The target was a DNA-binding transcriptional regulator of the ArsR family from Spirosoma, and the sequence used may represent one domain of the protein. The binding site was largely helical, combining a stretch near the N-terminus with a phenylalanine-rich segment further along the chain and some adjoining loops.

Target sequence: MIGEAQKINQLAQLADMLKALGQPLRIQIMMIIVKERIVSIPTLQDYLPGIDQFLLYSNLRYMHKKQLVKKLRKGRDVYYGLSEKALSAEFDTFFQNRSGDKAGFAHDRPSSEKTHVFA

The starting design was a 90-residue minibinder: MSEEKKEEYLKQIEKLLKEVKKAEKEFLRGIREFSKQQGYSESEYRELRRGFRRFVFRLFKGVLKPEFKALGMDVSDEAIEELIRRILGN

This is the structural model for those sequences.
Amino acid sequence: MIGEAQKINQLAQLADMLKALGQPLRIQIMMIIVKERIVSIPTLQDYLPGIDQFLLYSNLRYMHKKQLVKKLRKGRDVYYGLSEKALSAEFDTFFQNRSGDKAGFAHDRPSSEKTHVFA
Amino acid sequence: MSEEKKEEYLKQIEKLLKEVKKAEKEFLRGIREFSKQQGYSESEYRELRRGFRRFVFRLFKGVLKPEFKALGMDVSDEAIEELIRRILGN
Repeated sequence: MIGEAQKINQLAQLADMLKALGQPLRIQIMMIIVKERIVSIPTLQDYLPGIDQFLLYSNLRYMHKKQLVKKLRKGRDVYYGLSEKALSAEFDTFFQNRSGDKAGFAHDRPSSEKTHVFA
Repeated sequence: MSEEKKEEYLKQIEKLLKEVKKAEKEFLRGIREFSKQQGYSESEYRELRRGFRRFVFRLFKGVLKPEFKALGMDVSDEAIEELIRRILGN
């Protein structure tokens, strides 16, 4: 239906996605997801040692509700990646440039070791 | 195409951009704290902050320009940029 209401929704949705990035933990999560493209909760915990598990879950739920990330199921495991709306808005490109360009500070290796790539 | 309708729509857009400005302030506080936790230099923090502001600007320009065109408004890039800058540029 939809013309004007749909377009206003798009602006509001983009504002919601940006608001979801208004917290440092969500910025960290975003950078990790962009680097890994798809992450499990254990992978996020490896990047964020000592993170409160409930805090991590609640932030992922909020980011999903705001359509910044999408939830993916693979068997009984749950993974997170960028939503189609976030990809269309080029959130991956923006955050990749910030993490990729800084990777020359000796934290650019995609190894199996737990690294504080943003630390 | 009514001038009153165009003006009402512009007010709705300004209202949404003010919400984005509030979210940007929250992000900047978050990015500063993130930068301290990660040991970023002041210049690295400023680069990330500037990049985010530019990204937000481009994002809303990309939504607004096609929208004005669809409404039959021949709005230049400069006019759209000034609107966004006026709201977000503080």

All structures and binding effects described here came from a structure prediction model, and none was measured in a laboratory.

At the outset, the binder met the target with two helices. Helix 1 ran from target I8 past L11, A15 and K19 to P24 and M31, while helix 2 covered target L11, L14, L18, F91 and F94. Each step below made one swap in the working design, meaning the best-ranked binder up to that point.

## Step 1: Q37W

The swap Q37W left the ranking essentially unchanged. In binder helix 1, the glutamine had only grazed target Q28, whereas tryptophan lay against target P24, L25 and Q28. Covering more surface here brought no predicted benefit, and Q37 was retained.

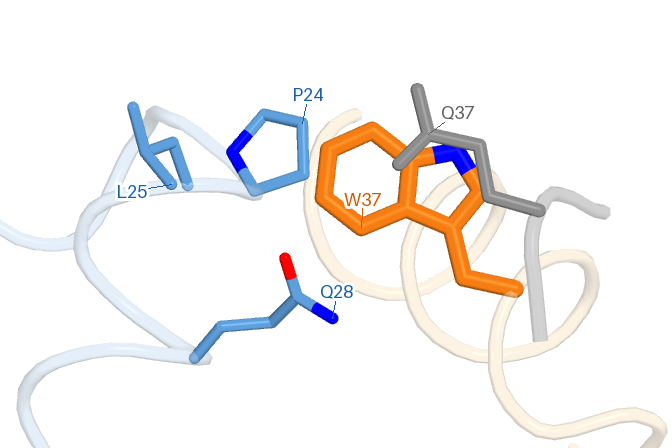
The Q37W swap, with the old side chain in gray, the new one in orange and target P24, L25 and Q28 in blue. Here and below, any dashes link polar atoms that lie close in one sampled model; the text follows the consensus of the predictions, so the two can differ.

## Step 2: Y9F

Y9F was computed to be neutral. Both rings rested against target I8 from binder helix 1, which suggested that the contact depended little on the tyrosine hydroxyl. The working design kept Y9.

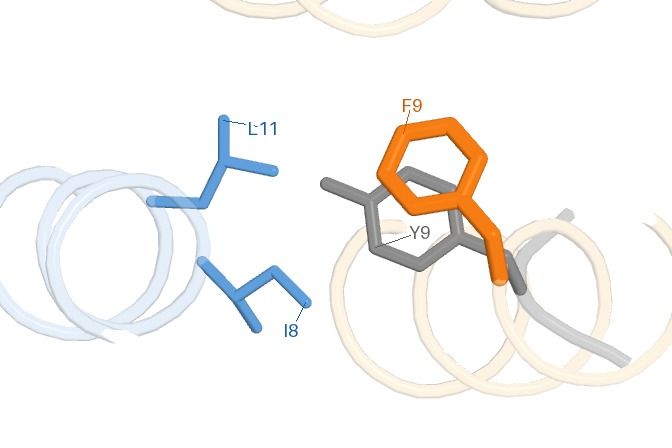
The Y9F swap beside target I8 and L11.

## Step 3: K5Y

With K5Y, the binder ranked about the same. Neither lysine nor tyrosine made a lasting contact with the target from this early position in helix 1, so the change in chemistry probably had little to act on. The swap was set aside.

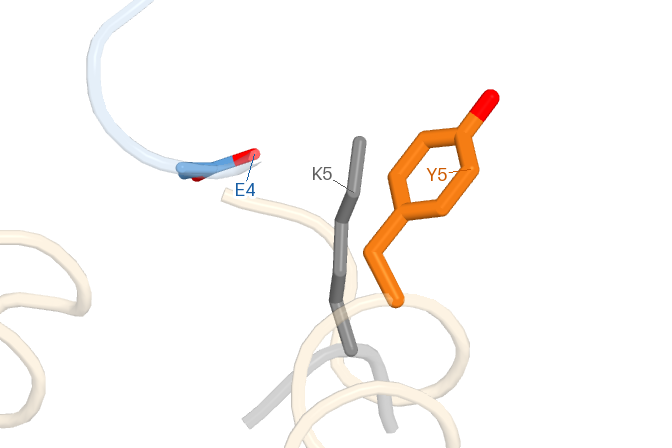
The K5Y swap, shown with target E4.

## Step 4: E67I

The E67I variant ranked far better. Glutamate in binder helix 2 had lain against target K7 and formed a salt bridge with it. Isoleucine gave up the charge pair, stayed against K7 and also reached target I8 and L11. The binder shifted, bringing its I13 onto target I8 and its L17 and V20 onto target L11. Losses included the salt bridge from binder E19 to target K19 and the contact of binder F52 with target F94.

A branched hydrocarbon plausibly suited this nonpolar patch better than a carboxylate, which is costly to remove from water. Because the pose moved, the gain may have reflected the rearranged interface as well as the isoleucine's own contacts. E67I entered the working design.

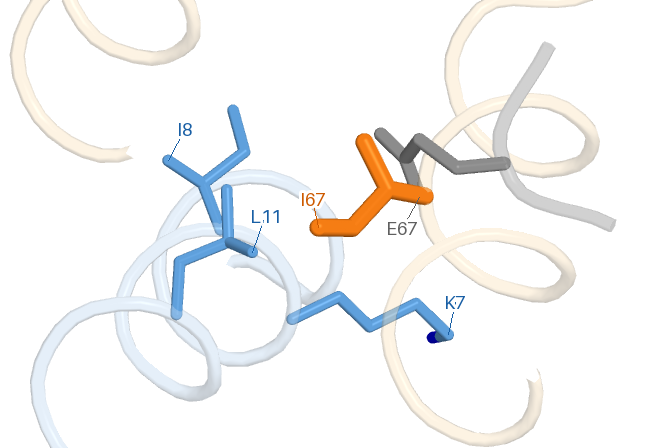
The E67I swap with target K7, I8 and L11.

## Step 5: F27Y

F27Y had no appreciable predicted effect. Tyrosine in binder helix 1 met target L18 and L21, just as phenylalanine had. Elsewhere, binder E19 regained its salt bridge to target K19, while binder R58 lost its bridge to target E90. The hydroxyl appeared to be tolerated without adding anything, and F27 stayed.

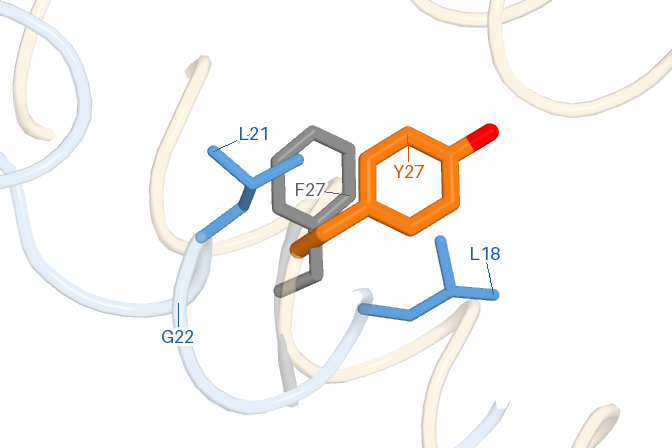
The F27Y swap near target L18, L21 and G22.

## Step 6: F60S

F60S gave a poorer predicted binder. From helix 2, the phenylalanine had pressed against target L11 and L14, but serine only skimmed L14. Binder F52 also left target L21 and I27 for target F94. A small polar side chain probably left the leucine surface poorly covered, and the working design kept F60.

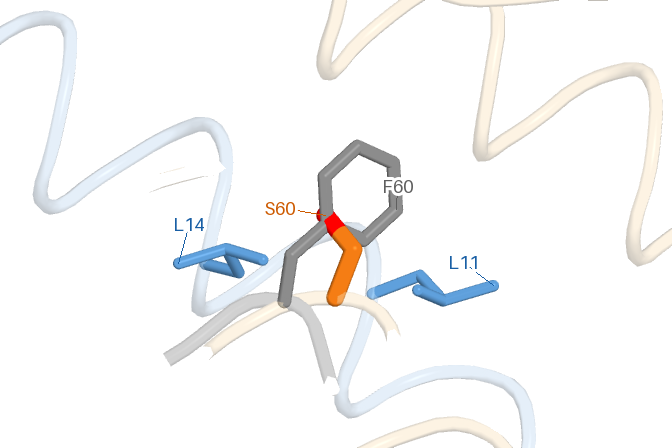
The F60S swap alongside target L11 and L14.

## Step 7: F55Y

The F55Y variant ranked level with the working design. Phenylalanine in binder helix 2 had contacted target L21, A86, A89 and F91, whereas tyrosine lay against target E84 and L87. Other contacts were traded too, with binder Y40 reaching target F94 and binder F52 leaving target F95. These exchanges yielded no net advantage, so the swap was not kept.

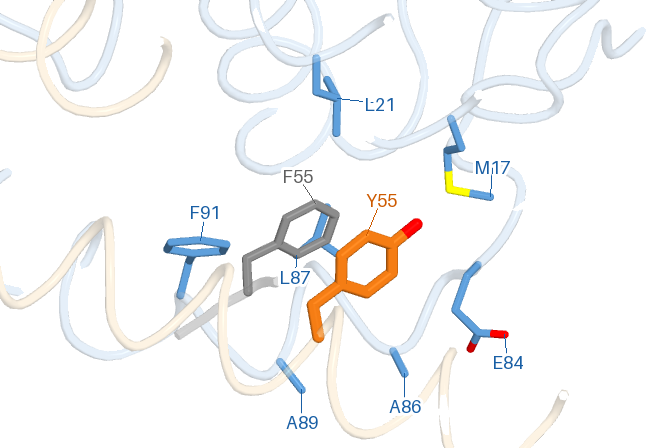
The F55Y swap among target M17, L21, E84, A86, L87, A89 and F91.

## Step 8: P66W

The predicted effect of P66W was strongly negative. Proline in binder helix 2 had rested on target K7, and tryptophan touched both K7 and target Q10. The pose shifted, however, separating binder V20 from target L11 and L14, and binder A23 from target L18. Making room for the large ring may have cost helix 1 more valuable packing than was gained elsewhere. P66 was retained.

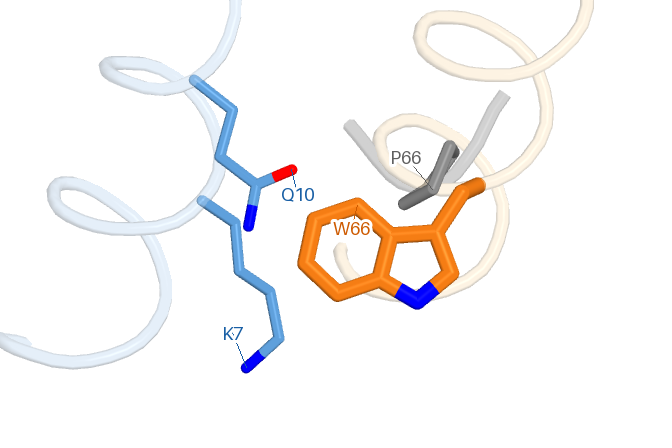
The P66W swap with target K7 and Q10.

## Step 9: G30L

G30L was computed to be highly unfavorable. Glycine in binder helix 1 had sat in light contact with target G22, Q23, P24 and I27. The leucine variant could not be placed reliably on the target, so its contacts were unknown. A likely explanation was that the helix passed too close to the target here to admit a bulky side chain. The working design kept G30.

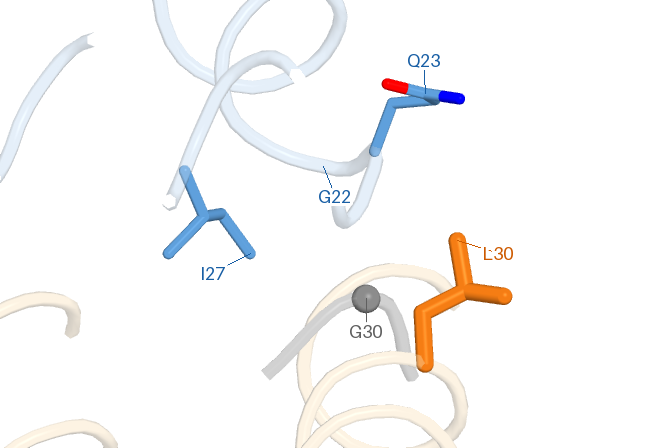
The G30L variant laid onto the earlier design's pose, with target G22, Q23 and I27.

## Step 10: E47D

E47D made no real difference to the ranking. The swap shortened a side chain in binder helix 2 while preserving its charge, and neither form engaged the target consistently. It was not carried forward.

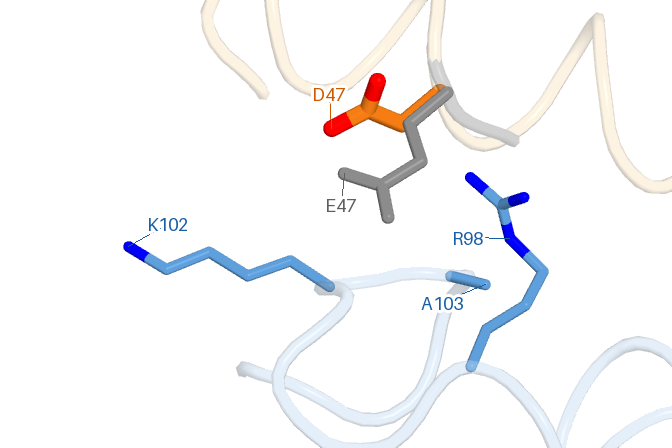
The E47D swap, shown with target R98, K102 and A103.

## Step 11: E44D

For E44D, the predicted effect was negligible. Glutamate in binder helix 2 had only brushed target K102, while aspartate formed a salt bridge with target R98. Among other changes, binder F55 lost contact with target A89 and F91. The new charge pair may have been offset by such losses, or been worth little in water. E44 remained.

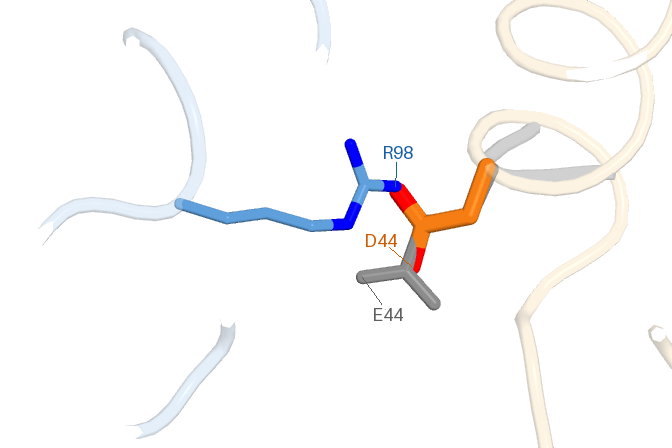
The E44D swap with target R98, the old binder laid onto the new pose.

## Step 12: Q12E

Q12E ranked about as well as the working design. Glutamine and glutamate alike made only marginal contact with target I8 from binder helix 1. A negative charge seemed acceptable at this edge of the interface, but the swap was not adopted.

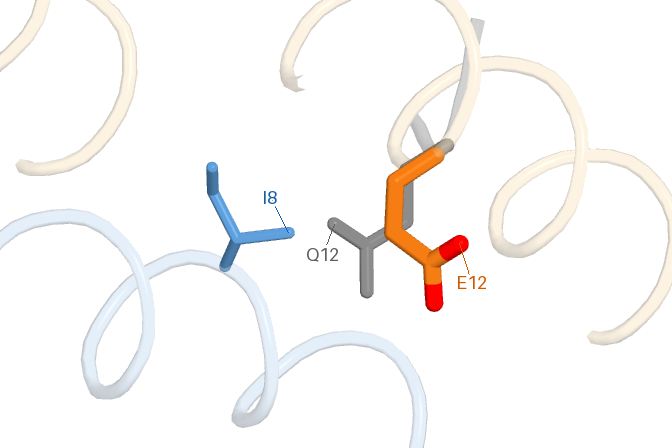
The Q12E swap near target I8.

## Step 13: Q12V

At the same position, Q12V was also computed to be neutral. Valine scarcely reached target I8, like the glutamine it replaced, although a salt bridge appeared elsewhere between binder E44 and target R98. Polar, acidic and nonpolar residues had thus fared alike, suggesting that position 12 contributed little. Q12 stayed in place.

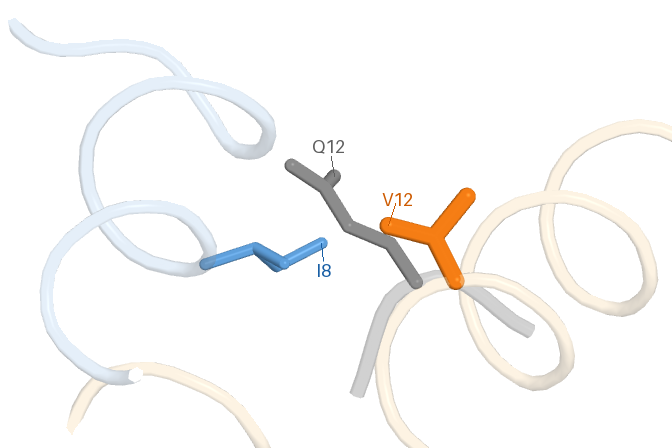
The Q12V swap near target I8.

## Step 14: Y40T

Y40T produced a much poorer predicted binder. Tyrosine, in the loop between the binder's first two helices, had lightly touched target M31, A103, G104 and F105, whereas threonine held no stable contact. Binder L48 moved from target M31 to R98, and binder V20 and F52 lost target L14 and L21, respectively.

The tyrosine's faint contacts did not readily explain so large a drop. A short, beta-branched residue may have altered the loop and the seating of the helices on either side. Y40 was kept.

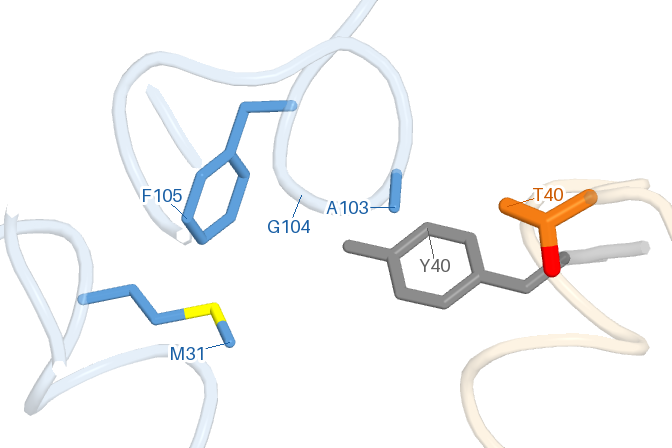
The Y40T swap with target M31, A103, G104 and F105.

## Step 15: F55M

After F55M, the ranking was much as before. In place of the phenylalanine's contacts with target L21, A86, A89 and F91, methionine lay against target E90, F91 and F94. Together with F55Y, this suggested that several large, mostly nonpolar side chains could serve here. The working design retained F55.

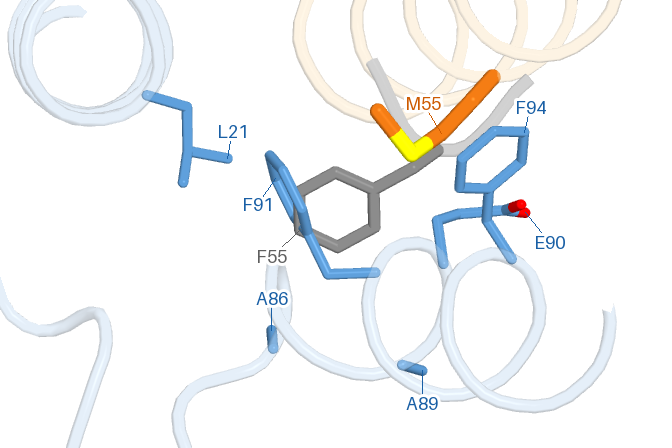
The F55M swap among target L21, A86, A89, E90, F91 and F94.

## Step 16: G51R

The predicted effect of G51R was positive. Glycine in binder helix 2 had hardly reached target F94, while arginine lay against that residue and hydrogen-bonded to its backbone. Binder F27 gained contacts with target I27 and F94, as binder F52 withdrew from target L21 and I27.

Arginine probably suited the site because its long aliphatic stem could rest on a ring while its tip donated a hydrogen bond. Replacing glycine may also have steadied the helix. The working design now carried E67I+G51R.

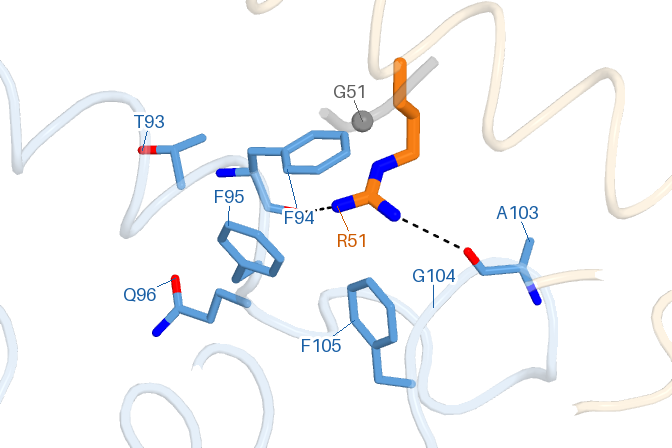
The G51R swap with target T93, F94, F95, Q96, A103, G104 and F105.

## Step 17: F52G

F52G gave a better predicted binder. The phenylalanine in helix 2 had rested against target F94, which glycine only just touched. Binder V56 gained contact with target L18 and binder F60 with target L11, and the salt bridge from binder E19 to target K19 returned. Some packing was lost, including that of binder F27 on target I27 and F95.

The local contact did not explain the improvement. Removing the ring may have relieved crowding beside binder R51 and let helix 2 settle onto the target's leucines. The swap was carried forward.

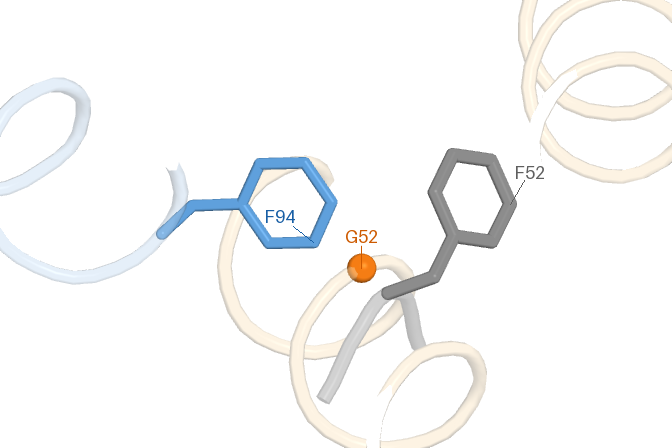
The F52G swap beside target F94.

## Step 18: I13V

I13V ranked on a par with the working design. The smaller valine still met target I8 from binder helix 1. Binder I67 lost its contact with I8, while binder R51 gained a hydrogen bond to the backbone of target Q96. Either branched residue appeared adequate, and I13 was retained.

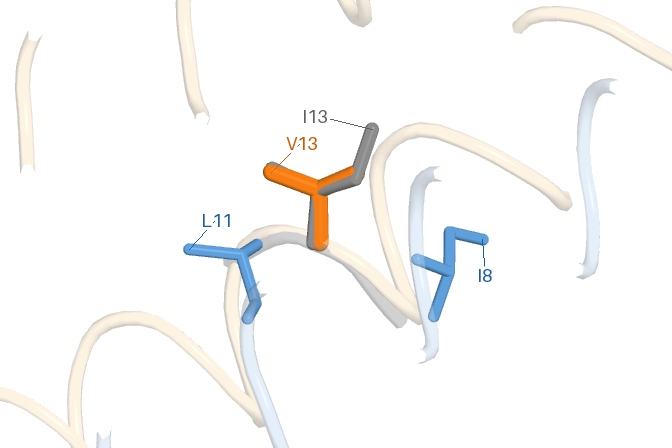
The I13V swap with target I8 and L11.

## Step 19: Y40M

Y40M was computed to be roughly neutral. In the working design, the loop tyrosine now hydrogen-bonded to target N97 and lay against target G100, whereas methionine contacted target F105. The contrast with threonine suggested that reach or shape mattered more than the hydroxyl or the ring, although the two swaps were made in different backgrounds. Y40 stayed.

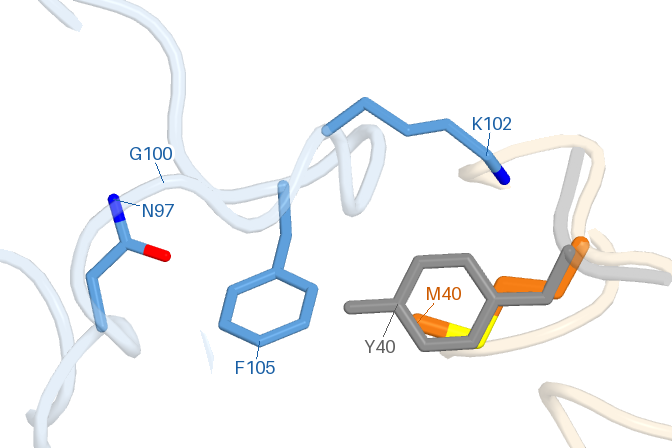
The Y40M swap with target N97, G100, K102 and F105.

## The best-ranked design and the target's preferences

The best design overall carried E67I+G51R+F52G. It ranked far better than the starting design, and its interface was predicted with confidence.

Final sequence: MSEEKKEEYLKQIEKLLKEVKKAEKEFLRGIREFSKQQGYSESEYRELRRRGRRFVFRLFKGVLKPIFKALGMDVSDEAIEELIRRILGN

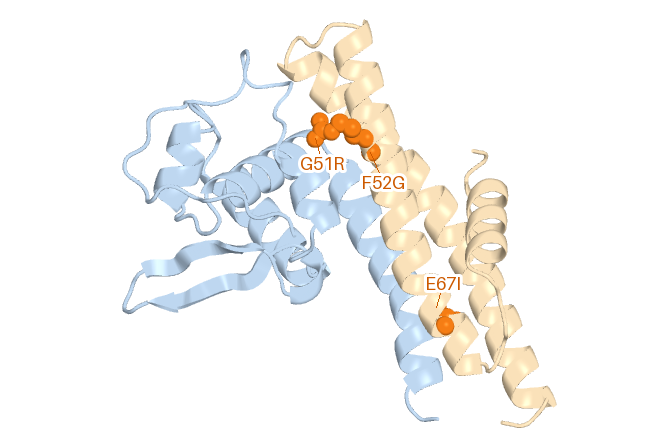
The whole final complex, with the target in pale blue, the binder in pale orange and the side chains that differ from the start as orange spheres.

The predictions chiefly favored nonpolar coverage of target I8, L11, L14 and L18. Binder I13, L16, L17, V20 and F27 supplied it from helix 1, and V56, L59, F60, V63, L64 and I67 from helix 2, though many of these were never varied. The clearest preferences were for a branched hydrocarbon over an acid at binder position 67 and for a large nonpolar side chain over serine at 60.

Around target F94, the favored binder arrangement was an arginine at 51 able to reach the target backbone, a glycine at 52 (tested only alongside that arginine) and a large, mostly nonpolar residue at 55. In the binder loop, position 40 accepted the long side chains of tyrosine and methionine.

The predictions argued against bulk in place of binder G30 or P66, and against short polar residues at 40 or 60. They were indifferent to the swaps tried at binder positions 5, 9, 12, 37, 44 and 47, even where these added packing or a salt bridge. On this target, a new contact was therefore best judged together with what happened to the rest of the modelled interface.